# Substitutions in a nanobody against molybdopterin synthase

The target is the molybdopterin synthase catalytic subunit from Pseudomonadota.

Target sequence: MDKIIIQPQDFDLTTEVNLTKGDDSDIGAVVSFVGTVRDLDNESITKMTLEHYPQMTEKALVSIANQAHQRWQLGNITIIHRIGDLSVNDQIVLVITTSKHRKSAFESCEFIMDYLKTQAPFWKKEHTEDSSKWVESKTTDEDQSNSWD

Starting nanobody, numbered sequentially rather than by an antibody scheme: QVQLVESGGGLVQPGGSLRLSCAASGFTFSNYIEGWFRQDPGKEREFVAALLVSLGITAYADSVKGRFTISRDNAKNTLYLQMNNPKPEDTAVYYCARLDLRERTGSPENMHYWGQGTQVTVSS

Folding the sequences together gives this model.
């Protein structure tokens, strides 16, 4: 069963990998992606604030997972995305895909991340000692999402 | 150059129906949230319904669930609000709005583009 959660709490990668694969002996591949808060080259980030669009963001993540199931033969999918205030090096997002063979697991994990970054309504505000600002979507993220069409 | 234009407002009796339209022009991207908001004079604008266009996902305020339906006609680039069983408390100026998911500046509660509004009056 897929697990798709938006939460302020951190997550443990090993625990979630084990739960996602479970005892399914038909699963031969597990791929995980962990996104973390990184420092900016030009300014030191002190905090990142993550917000979502209530009702829509969770439904969007479910829709993206369902699209992955339509495109590949997958086992369980886990998506955990954090919200609220995070510090540099904190985990932000976890995507776990499972499949019989490695190609589907790799491709579906990348697909989910590309679509999540563009279609799931999340907002990031980056804080430095002097200021804060909302982060705009990047053209490269849109180009990657569009490549799956 | 971008524009949102509401139409279809007017007087409606309780228990009747009314459909609002919002024609969009000048937009060149496909990844956005479109929605309806309403406002009485002297009050803050209130969320009514929204549509995440790329995925077809909808959200509704509790006060209108089961009575109002948001939808869109992609060929006409037009957003609709079907108002069934309206009540006197639904009387307001209704605005359509659009939020560009590439332009995630400001808080997520602030839509980027607004129409001029259309008055809906539910007789009591």
């Amino acid at each position: 069963m897929d697990k798709i959660i938006i939460q302020p709490q951190d997550f443990d990668l090993t625990t979630e990998v084990n739960l996602t694969k479970g005892d399914d002996s038909d699963i031969g591949a597990v791929v995980s992606f962990v996104g973390t808060v990184r420092d900016l080259d030009n300014e030191s980030i002190t905090k990142m604030t993550l917000e979502h669009y209530p009702q829509m963001t969770e439904k969007a993540l479910v829709s993206i997972a369902n699209q992955a199931h339509q495109r590949w033969q997958l086992g369980n999918i886990t998506i955990i995305h954090r919200i609220g205030d995070l510090s540099v090096n904190d985990q932000i997002v976890l995507v776990i895909t499972t499949s019989k063979h490695r190609k589907s697991a790799f491709e579906s994990c990348e697909f989910i991340m590309d679509y999540l970054k563009t279609q799931a309504p999340f907002w990031k505000k980056e804080h430095t000692e002097d200021s804060s600002k909302w982060v705009e979507s990047k053209t490269t993220d849109e180009d990657q999402s569009n490549s799956w069409d | 150059q971008v524009q949102l234009v509401e139409s279809g407002g007017g007087l409606v009796q309780p228990g009747g129906s009314l459909r609002l339209s919002c024609a969009a022009s000048g937009f060149t991207f496909s990844n956005y949230i479109e929605g309806w908001f309403r406002q009485d004079p002297g009050k803050e604008r209130e969320f009514v319904a929204a549509l995440l266009v790329s995925l077809g996902i909808t959200a509704y305020a509790d006060s209108v669930k089961g009575r109002f339906t948001i939808s869109r006609d992609n060929a006409k680039n037009t957003l609709y609000l079907q108002m069934n069983n309206p009540k006197p408390e639904d009387t307001a100026v209704y605005y359509c709005a659009r939020l560009d998911l590439r332009e995630r500046t400001g808080s997520p509660e602030n839509m980027h583009y607004w129409g001029q509004g259309t008055q809906v009056t539910v007789s009591s």

All structures and changes in binding described here are computed predictions, and none has been confirmed by experiment.

Mutant 1. How does the starting nanobody respond to S54G in CDR2 and L101I in CDR3? Prediction: The mutant is a poorer predicted binder, so the starting design remains the parent. L101 rests against target P121 and W123, whereas isoleucine only grazes target residues T118 to P121, perhaps because it branches closer to the backbone. G54 gives up serine's faint contact with target Q119. Hydrogen bonds from binder N31 to target T118 and from binder G106 to target W134 also disappear. Either substitution could be responsible.

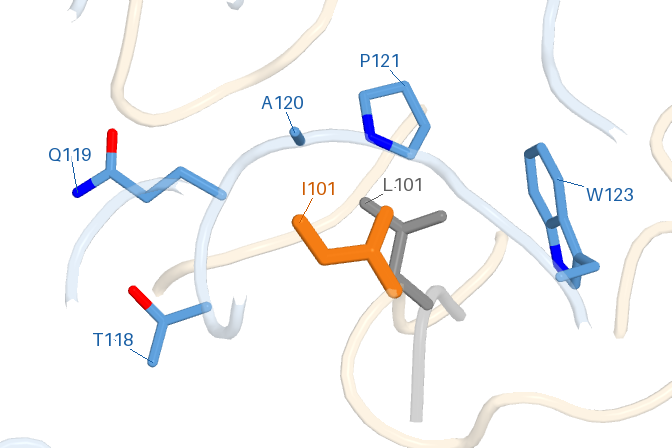
L101I near target T118, Q119, A120, P121 and W123, with the old side chain in gray, the new one in orange and target residues in blue. Each close-up shows one of several predicted models, with close polar atoms joined by dashes; the text goes by what most predictions agree on, which may be fewer bonds.

Mutant 2. What follows from making S54P and I57V together in CDR2? Prediction: The pair is predicted to be beneficial, and this mutant becomes the parent. Proline settles against target Q119, which serine hardly reaches, and may also stiffen the loop. The smaller V57 keeps isoleucine's contacts with target K59 and A60 but leaves M56. Binder L101 gains target Q119 and loses W123, while binder N31 loses its hydrogen bond to target T118. Closer packing around Q119 may outweigh these losses.

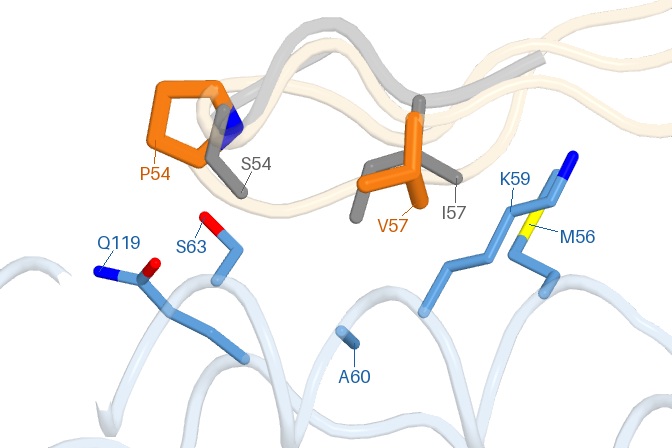
I57V and S54P with target M56, K59, A60, S63 and Q119.

Mutant 3. What is the effect of N31D in CDR1 combined with R102E in CDR3? Prediction: The combination is predicted to be deleterious and is not kept. In the parent, N31 lightly brushes target T118, Q119 and E142, while R102 lies against E142 and forms a backbone hydrogen bond with target S137. The mutant loses that bond and places two carboxylates near the acidic E142. Charge repulsion is a likely cause, although the share of each substitution is unknown.

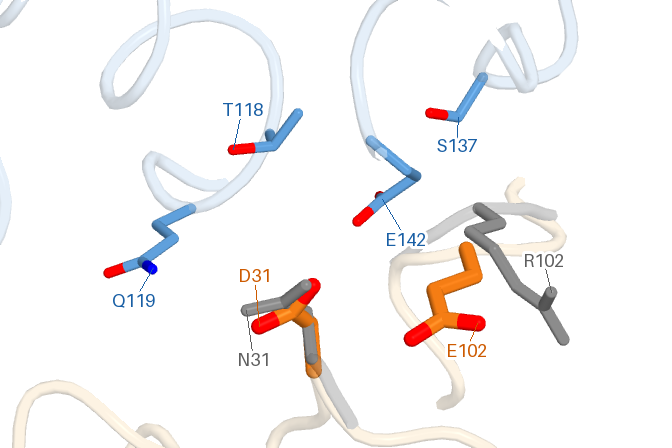
R102E and N31D with target T118, Q119, S137 and E142.

Mutant 4. How does the parent fare with I33V in CDR1 and L55V in CDR2? Prediction: The mutant is a much poorer predicted binder, and the parent stands. I33 spans target Y53, M56 and P121, but valine no longer reaches P121. L55 meets target A60, I64 and Q119, of which valine retains only Q119. Each side chain loses just one carbon, which suggests that this nonpolar surface needs the full reach of at least one of them.

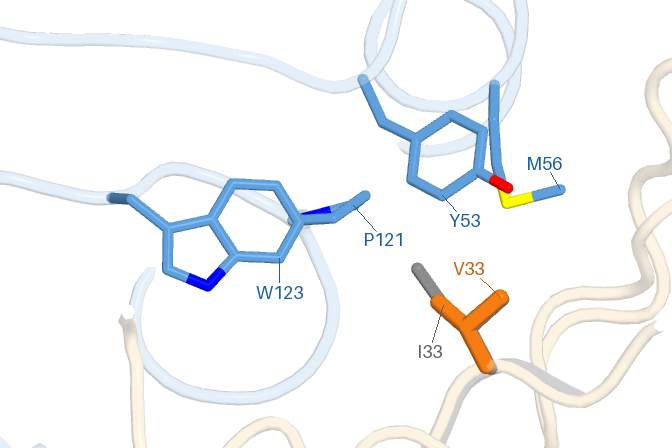
I33V with target Y53, M56, P121 and W123.

Mutant 5. What happens when CDR3 receives two tyrosines, T105Y and P108Y? Prediction: The change is predicted to be neutral and is not carried forward. T105 lies against target E136, whereas Y105 only skims target W123 and W134. Y108 keeps proline's contact with target W123 and exchanges E51 for Y53 and P54. Binder L101 also loses target Q119. The new aromatic packing may roughly repay what is given up.

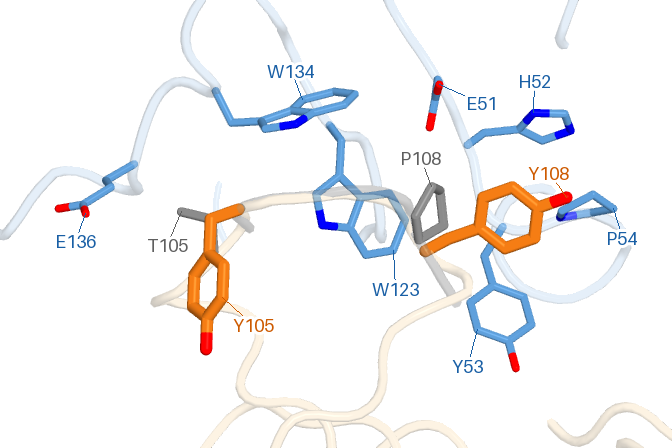
P108Y and T105Y with target E51, Y53, P54, W123, W134 and E136.

Mutant 6. How do L52I in CDR2 and P108N in CDR3 affect the design? Prediction: Together they are predicted to be deleterious, leaving the parent in place. I52 touches target M56 and P121 just as leucine does, but the polar N108 has no stable partner, where proline sits against target E51 and W123. Target Q55 also loses its packing with binder A59 and its hydrogen bond to the backbone of binder Y60. The missing proline contacts are a plausible cause, though I52 could be disturbing the region around CDR2.

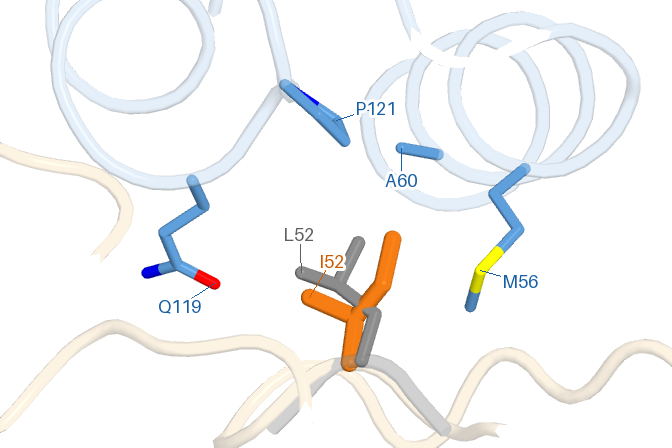
L52I with target M56, A60, Q119 and P121.

Mutant 7. What comes of pairing L55E in CDR2 with E103P in CDR3? Prediction: The pair is predicted to be strongly deleterious and is discarded. The mutant cannot be placed reliably on the target, so only the parent's contacts offer clues. There, L55 fits against target A60, I64 and Q119, a largely nonpolar site where burying a carboxylate would probably be costly. Binder E103 has no lasting contact, but proline could still distort CDR3 by restricting its backbone.

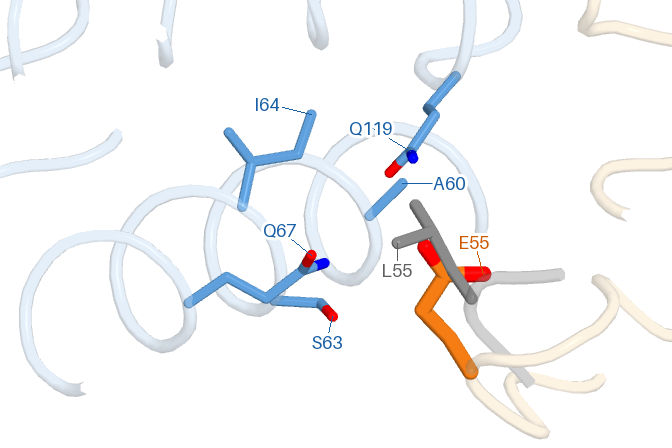
L55E with target A60, S63, I64, Q67 and Q119.

Mutant 8. How does a mutant with P54T in CDR2 and S107G in CDR3 compare with the parent? Prediction: It is a better predicted binder and becomes the new parent. S107 only brushes target W123 and W134, whereas G107 makes a backbone hydrogen bond to W123, possibly because glycine lets the loop bend closer. T54 has less contact with target Q119 than proline does. Binder N31 recovers its hydrogen bond to target T118, and binder L101 returns from target Q119 to W123. Neither substitution can be credited alone.

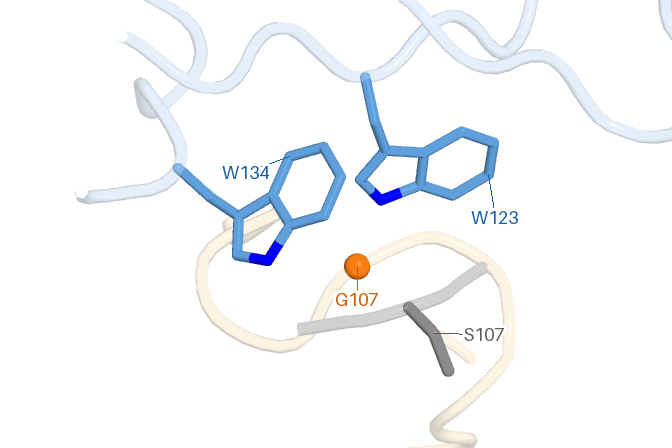
S107G with target W123 and W134.

Mutant 9. What results from I33V in CDR1 together with L52N in CDR2? Prediction: This is a far poorer predicted binder, and the parent is retained. No dependable bound structure emerges. In the parent, both I33 and L52 cover target M56, and I33 also reaches target Y53 and P121. Shortening one and making the other polar probably undermines this shared hydrophobic patch. I33V also occurs in mutant 4, but in neither case is it tested by itself.

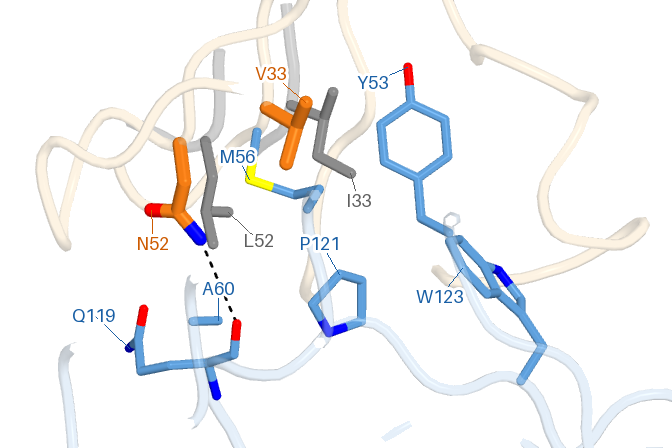
L52N and I33V with target Y53, M56, A60, Q119, P121 and W123.

Mutant 10. What do L52F in CDR2 and R104A in CDR3 do to the design? Prediction: They are predicted to be highly deleterious, so neither is kept. The mutant's position on the target is uncertain. In the parent, R104 lies against target W123 and hydrogen bonds to the target backbone at T118 and F122, which alanine's methyl group cannot do. Phenylalanine may also be too bulky for the place L52 occupies beside target M56.

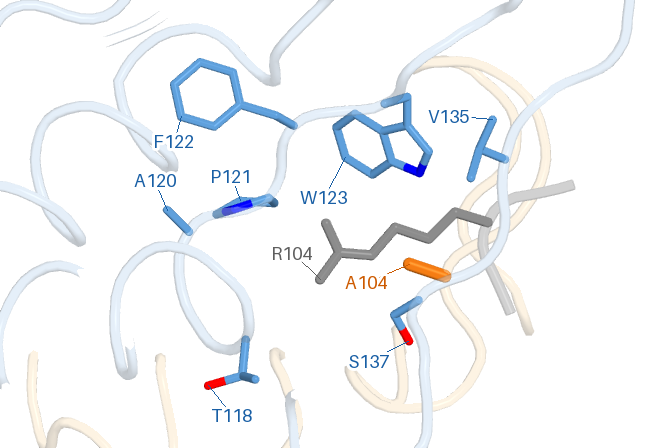
R104A with target T118, A120, P121, F122 and W123.

Mutant 11. What is the outcome of replacing two CDR3 glutamates, through E103N and E109Y? Prediction: The substitutions are predicted to be beneficial, and both pass into the new parent. Neither glutamate has a stable target contact, nor does N103, but Y109 packs against target Y53. Binder framework residue F47 joins it there, while binder V57 gains target A60 and binder T105 gains target W134. Aromatic packing around Y53 is a reasonable explanation, although removing two negative charges may also help against this acidic target.

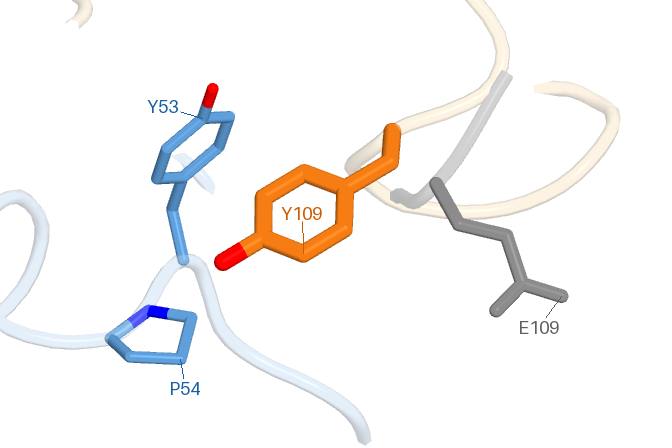
E109Y with target Y53 and P54.

Mutant 12. How does the parent respond to A59L in CDR2 and L99K in CDR3? Prediction: The mutant is a poorer predicted binder and is set aside. L59 keeps alanine's contacts with target Y53, Q55 and M56, but binder F47 and A50 lose Y53, and binder V57 shifts from target A60 to M56. K99 still meets target W123, as leucine does. The cost may come from bringing a charged group into a nonpolar contact, though this pair cannot separate the two substitutions.

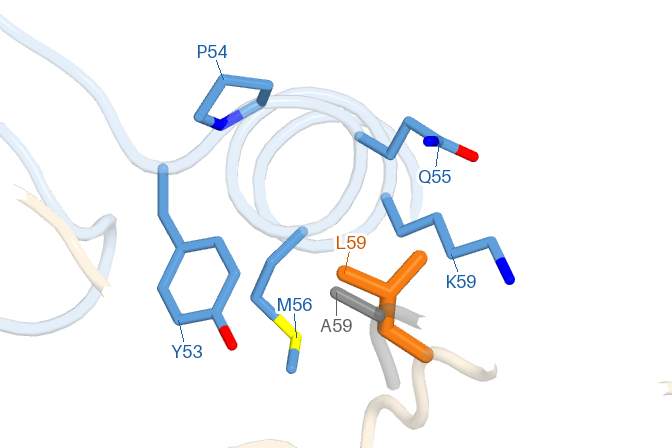
A59L with target Y53, P54, Q55, M56 and K59.

Mutant 13. What is expected from Y32A in CDR1 with N110E in CDR3? Prediction: The pair is predicted to be neutral, and the parent is unchanged. Neither position holds a steady contact with the target before or after substitution, which may explain the tolerance. Elsewhere, binder P108 trades target Y53 for W134, binder T105 leaves W134, and binder R104 loses a hydrogen bond to the backbone of target A120, all with little apparent net effect.

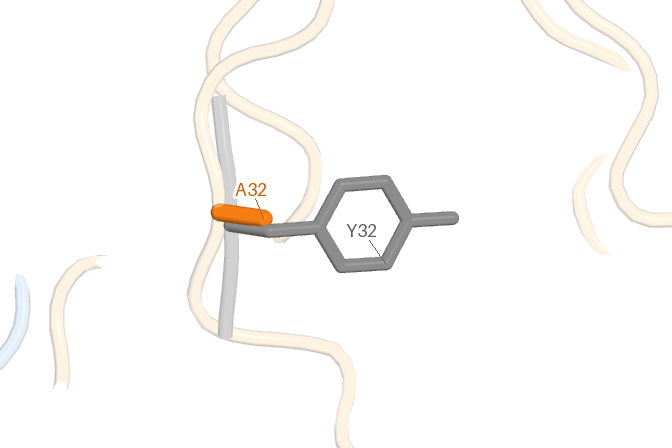
Y32A, with no target residue near enough to be shown.

Mutant 14. What happens when A59L in CDR2 is paired with S30N in CDR1? Prediction: Predicted binding is about the same, so the parent stays. Binder position 30 has no stable contact as serine or asparagine. L59 retains target Q55 and M56 but loses Y53, as do binder F47 and A50. Meanwhile binder Y109 gains a hydrogen bond to target E51, and binder P108 gains target W134. Leucine at position 59 seems to rearrange contacts at little cost, which casts suspicion on L99K in mutant 12.

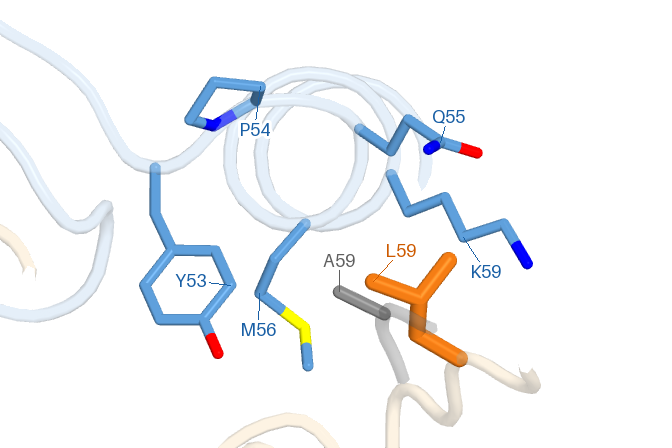
A59L beside target Y53, P54, Q55, M56 and K59.

Mutant 15. How do the adjacent CDR2 substitutions V57Q and T58E fare? Prediction: They are predicted to be deleterious and are not adopted. V57 packs against target K59 and A60, whereas glutamine keeps only K59. E58 preserves threonine's backbone hydrogen bond to target K59, but no salt bridge appears despite the opposite charges. Binder T105 also loses target W134, and binder P108 moves from target Y53 to W134. A compact nonpolar side chain at position 57 may suit this helix better, though T58E could contribute.

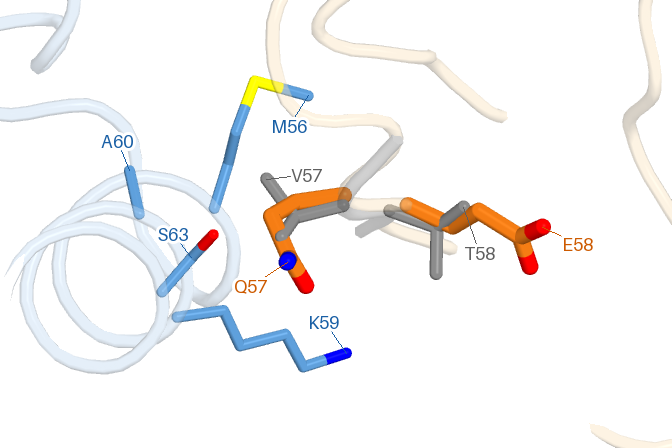
V57Q and T58E with target M56, K59, A60 and S63.

Mutant 16. What does combining A59L in CDR2 with N110E in CDR3 produce? Prediction: The combination is predicted to be neutral, and the parent is kept. Like alanine, L59 contacts target Y53, Q55 and M56, while binder position 110 still has no steady partner. Binder F47 and A50 again lose target Y53, and binder V57 loses target A60. Gains elsewhere may compensate, including binder T54 against target Q119 and a hydrogen bond from binder Y109 to the backbone of target H52.

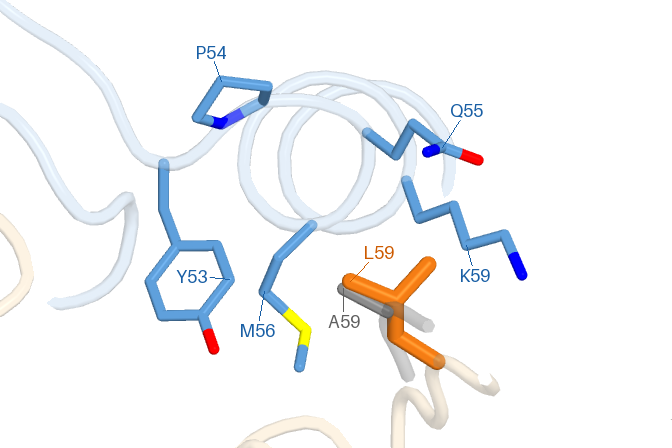
A59L shown with target Y53, P54, Q55, M56 and K59.

Mutant 17. What is the effect of G56D in CDR2 alongside L99K in CDR3? Prediction: The mutant is a poorer predicted binder and does not replace the parent. Neither G56 nor D56 steadily contacts the target. K99 keeps leucine's contact with target W123, but nearby packing shifts: target P121 passes from binder I33 to L52, and binder T105 and P108 lose target W134 and Y53, respectively. Binder L101 gains a backbone hydrogen bond to target S137. Both mutants carrying L99K fall behind, suggesting that lysine is ill suited here, although an effect of G56D on loop shape remains possible.

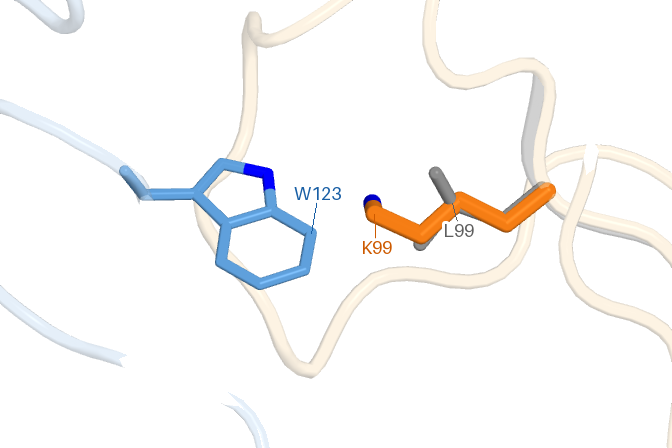
L99K with target W123.

The best design overall is mutant 11, which carries S54T, I57V, E103N, S107G and E109Y relative to the start. It is a far better predicted binder than the starting nanobody, and its interface is modelled with confidence.

Final sequence: QVQLVESGGGLVQPGGSLRLSCAASGFTFSNYIEGWFRQDPGKEREFVAALLVTLGVTAYADSVKGRFTISRDNAKNTLYLQMNNPKPEDTAVYYCARLDLRNRTGGPYNMHYWGQGTQVTVSS

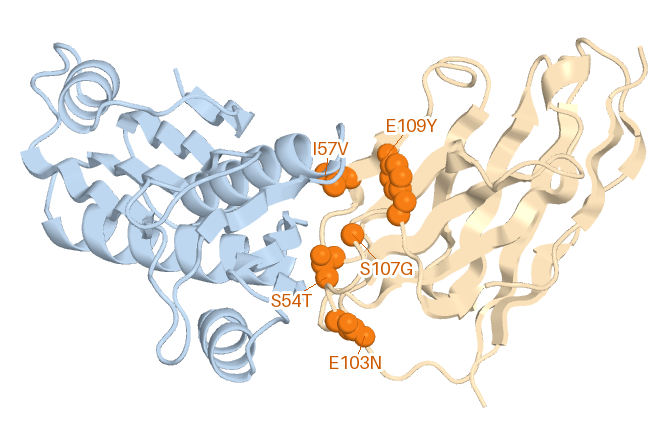
The whole final complex, with the target in pale blue, the binder in pale orange and side chains that differ from the start as orange spheres.

The predictions favor a binder that covers target Y53, M56, A60, I64 and P121 with nonpolar side chains of suitable size. Binder I33, L52, L55 and V57 supply aliphatic packing, and F47 and Y109 add aromatic contacts at target Y53. Around target W123, they favor leucines at binder positions 99 and 101, a ring at 108, glycine at 107 for its backbone hydrogen bond, and arginine at 104 to engage the target backbone at T118, A120 and F122. Further hydrogen bonds join binder N31 to target T118, and the backbones of binder T58 and Y60 to target K59 and Q55. Binder positions 30, 32, 59 and 110 appear to tolerate the substitutions tried.

The predictions disfavor shorter or more polar side chains in the binder's aliphatic patch, apart from valine at 57. They also argue against glutamate at 55, lysine at 99, removing R104, and placing acidic residues near target E142. Because the substitutions come in pairs, each preference at a single position remains an inference.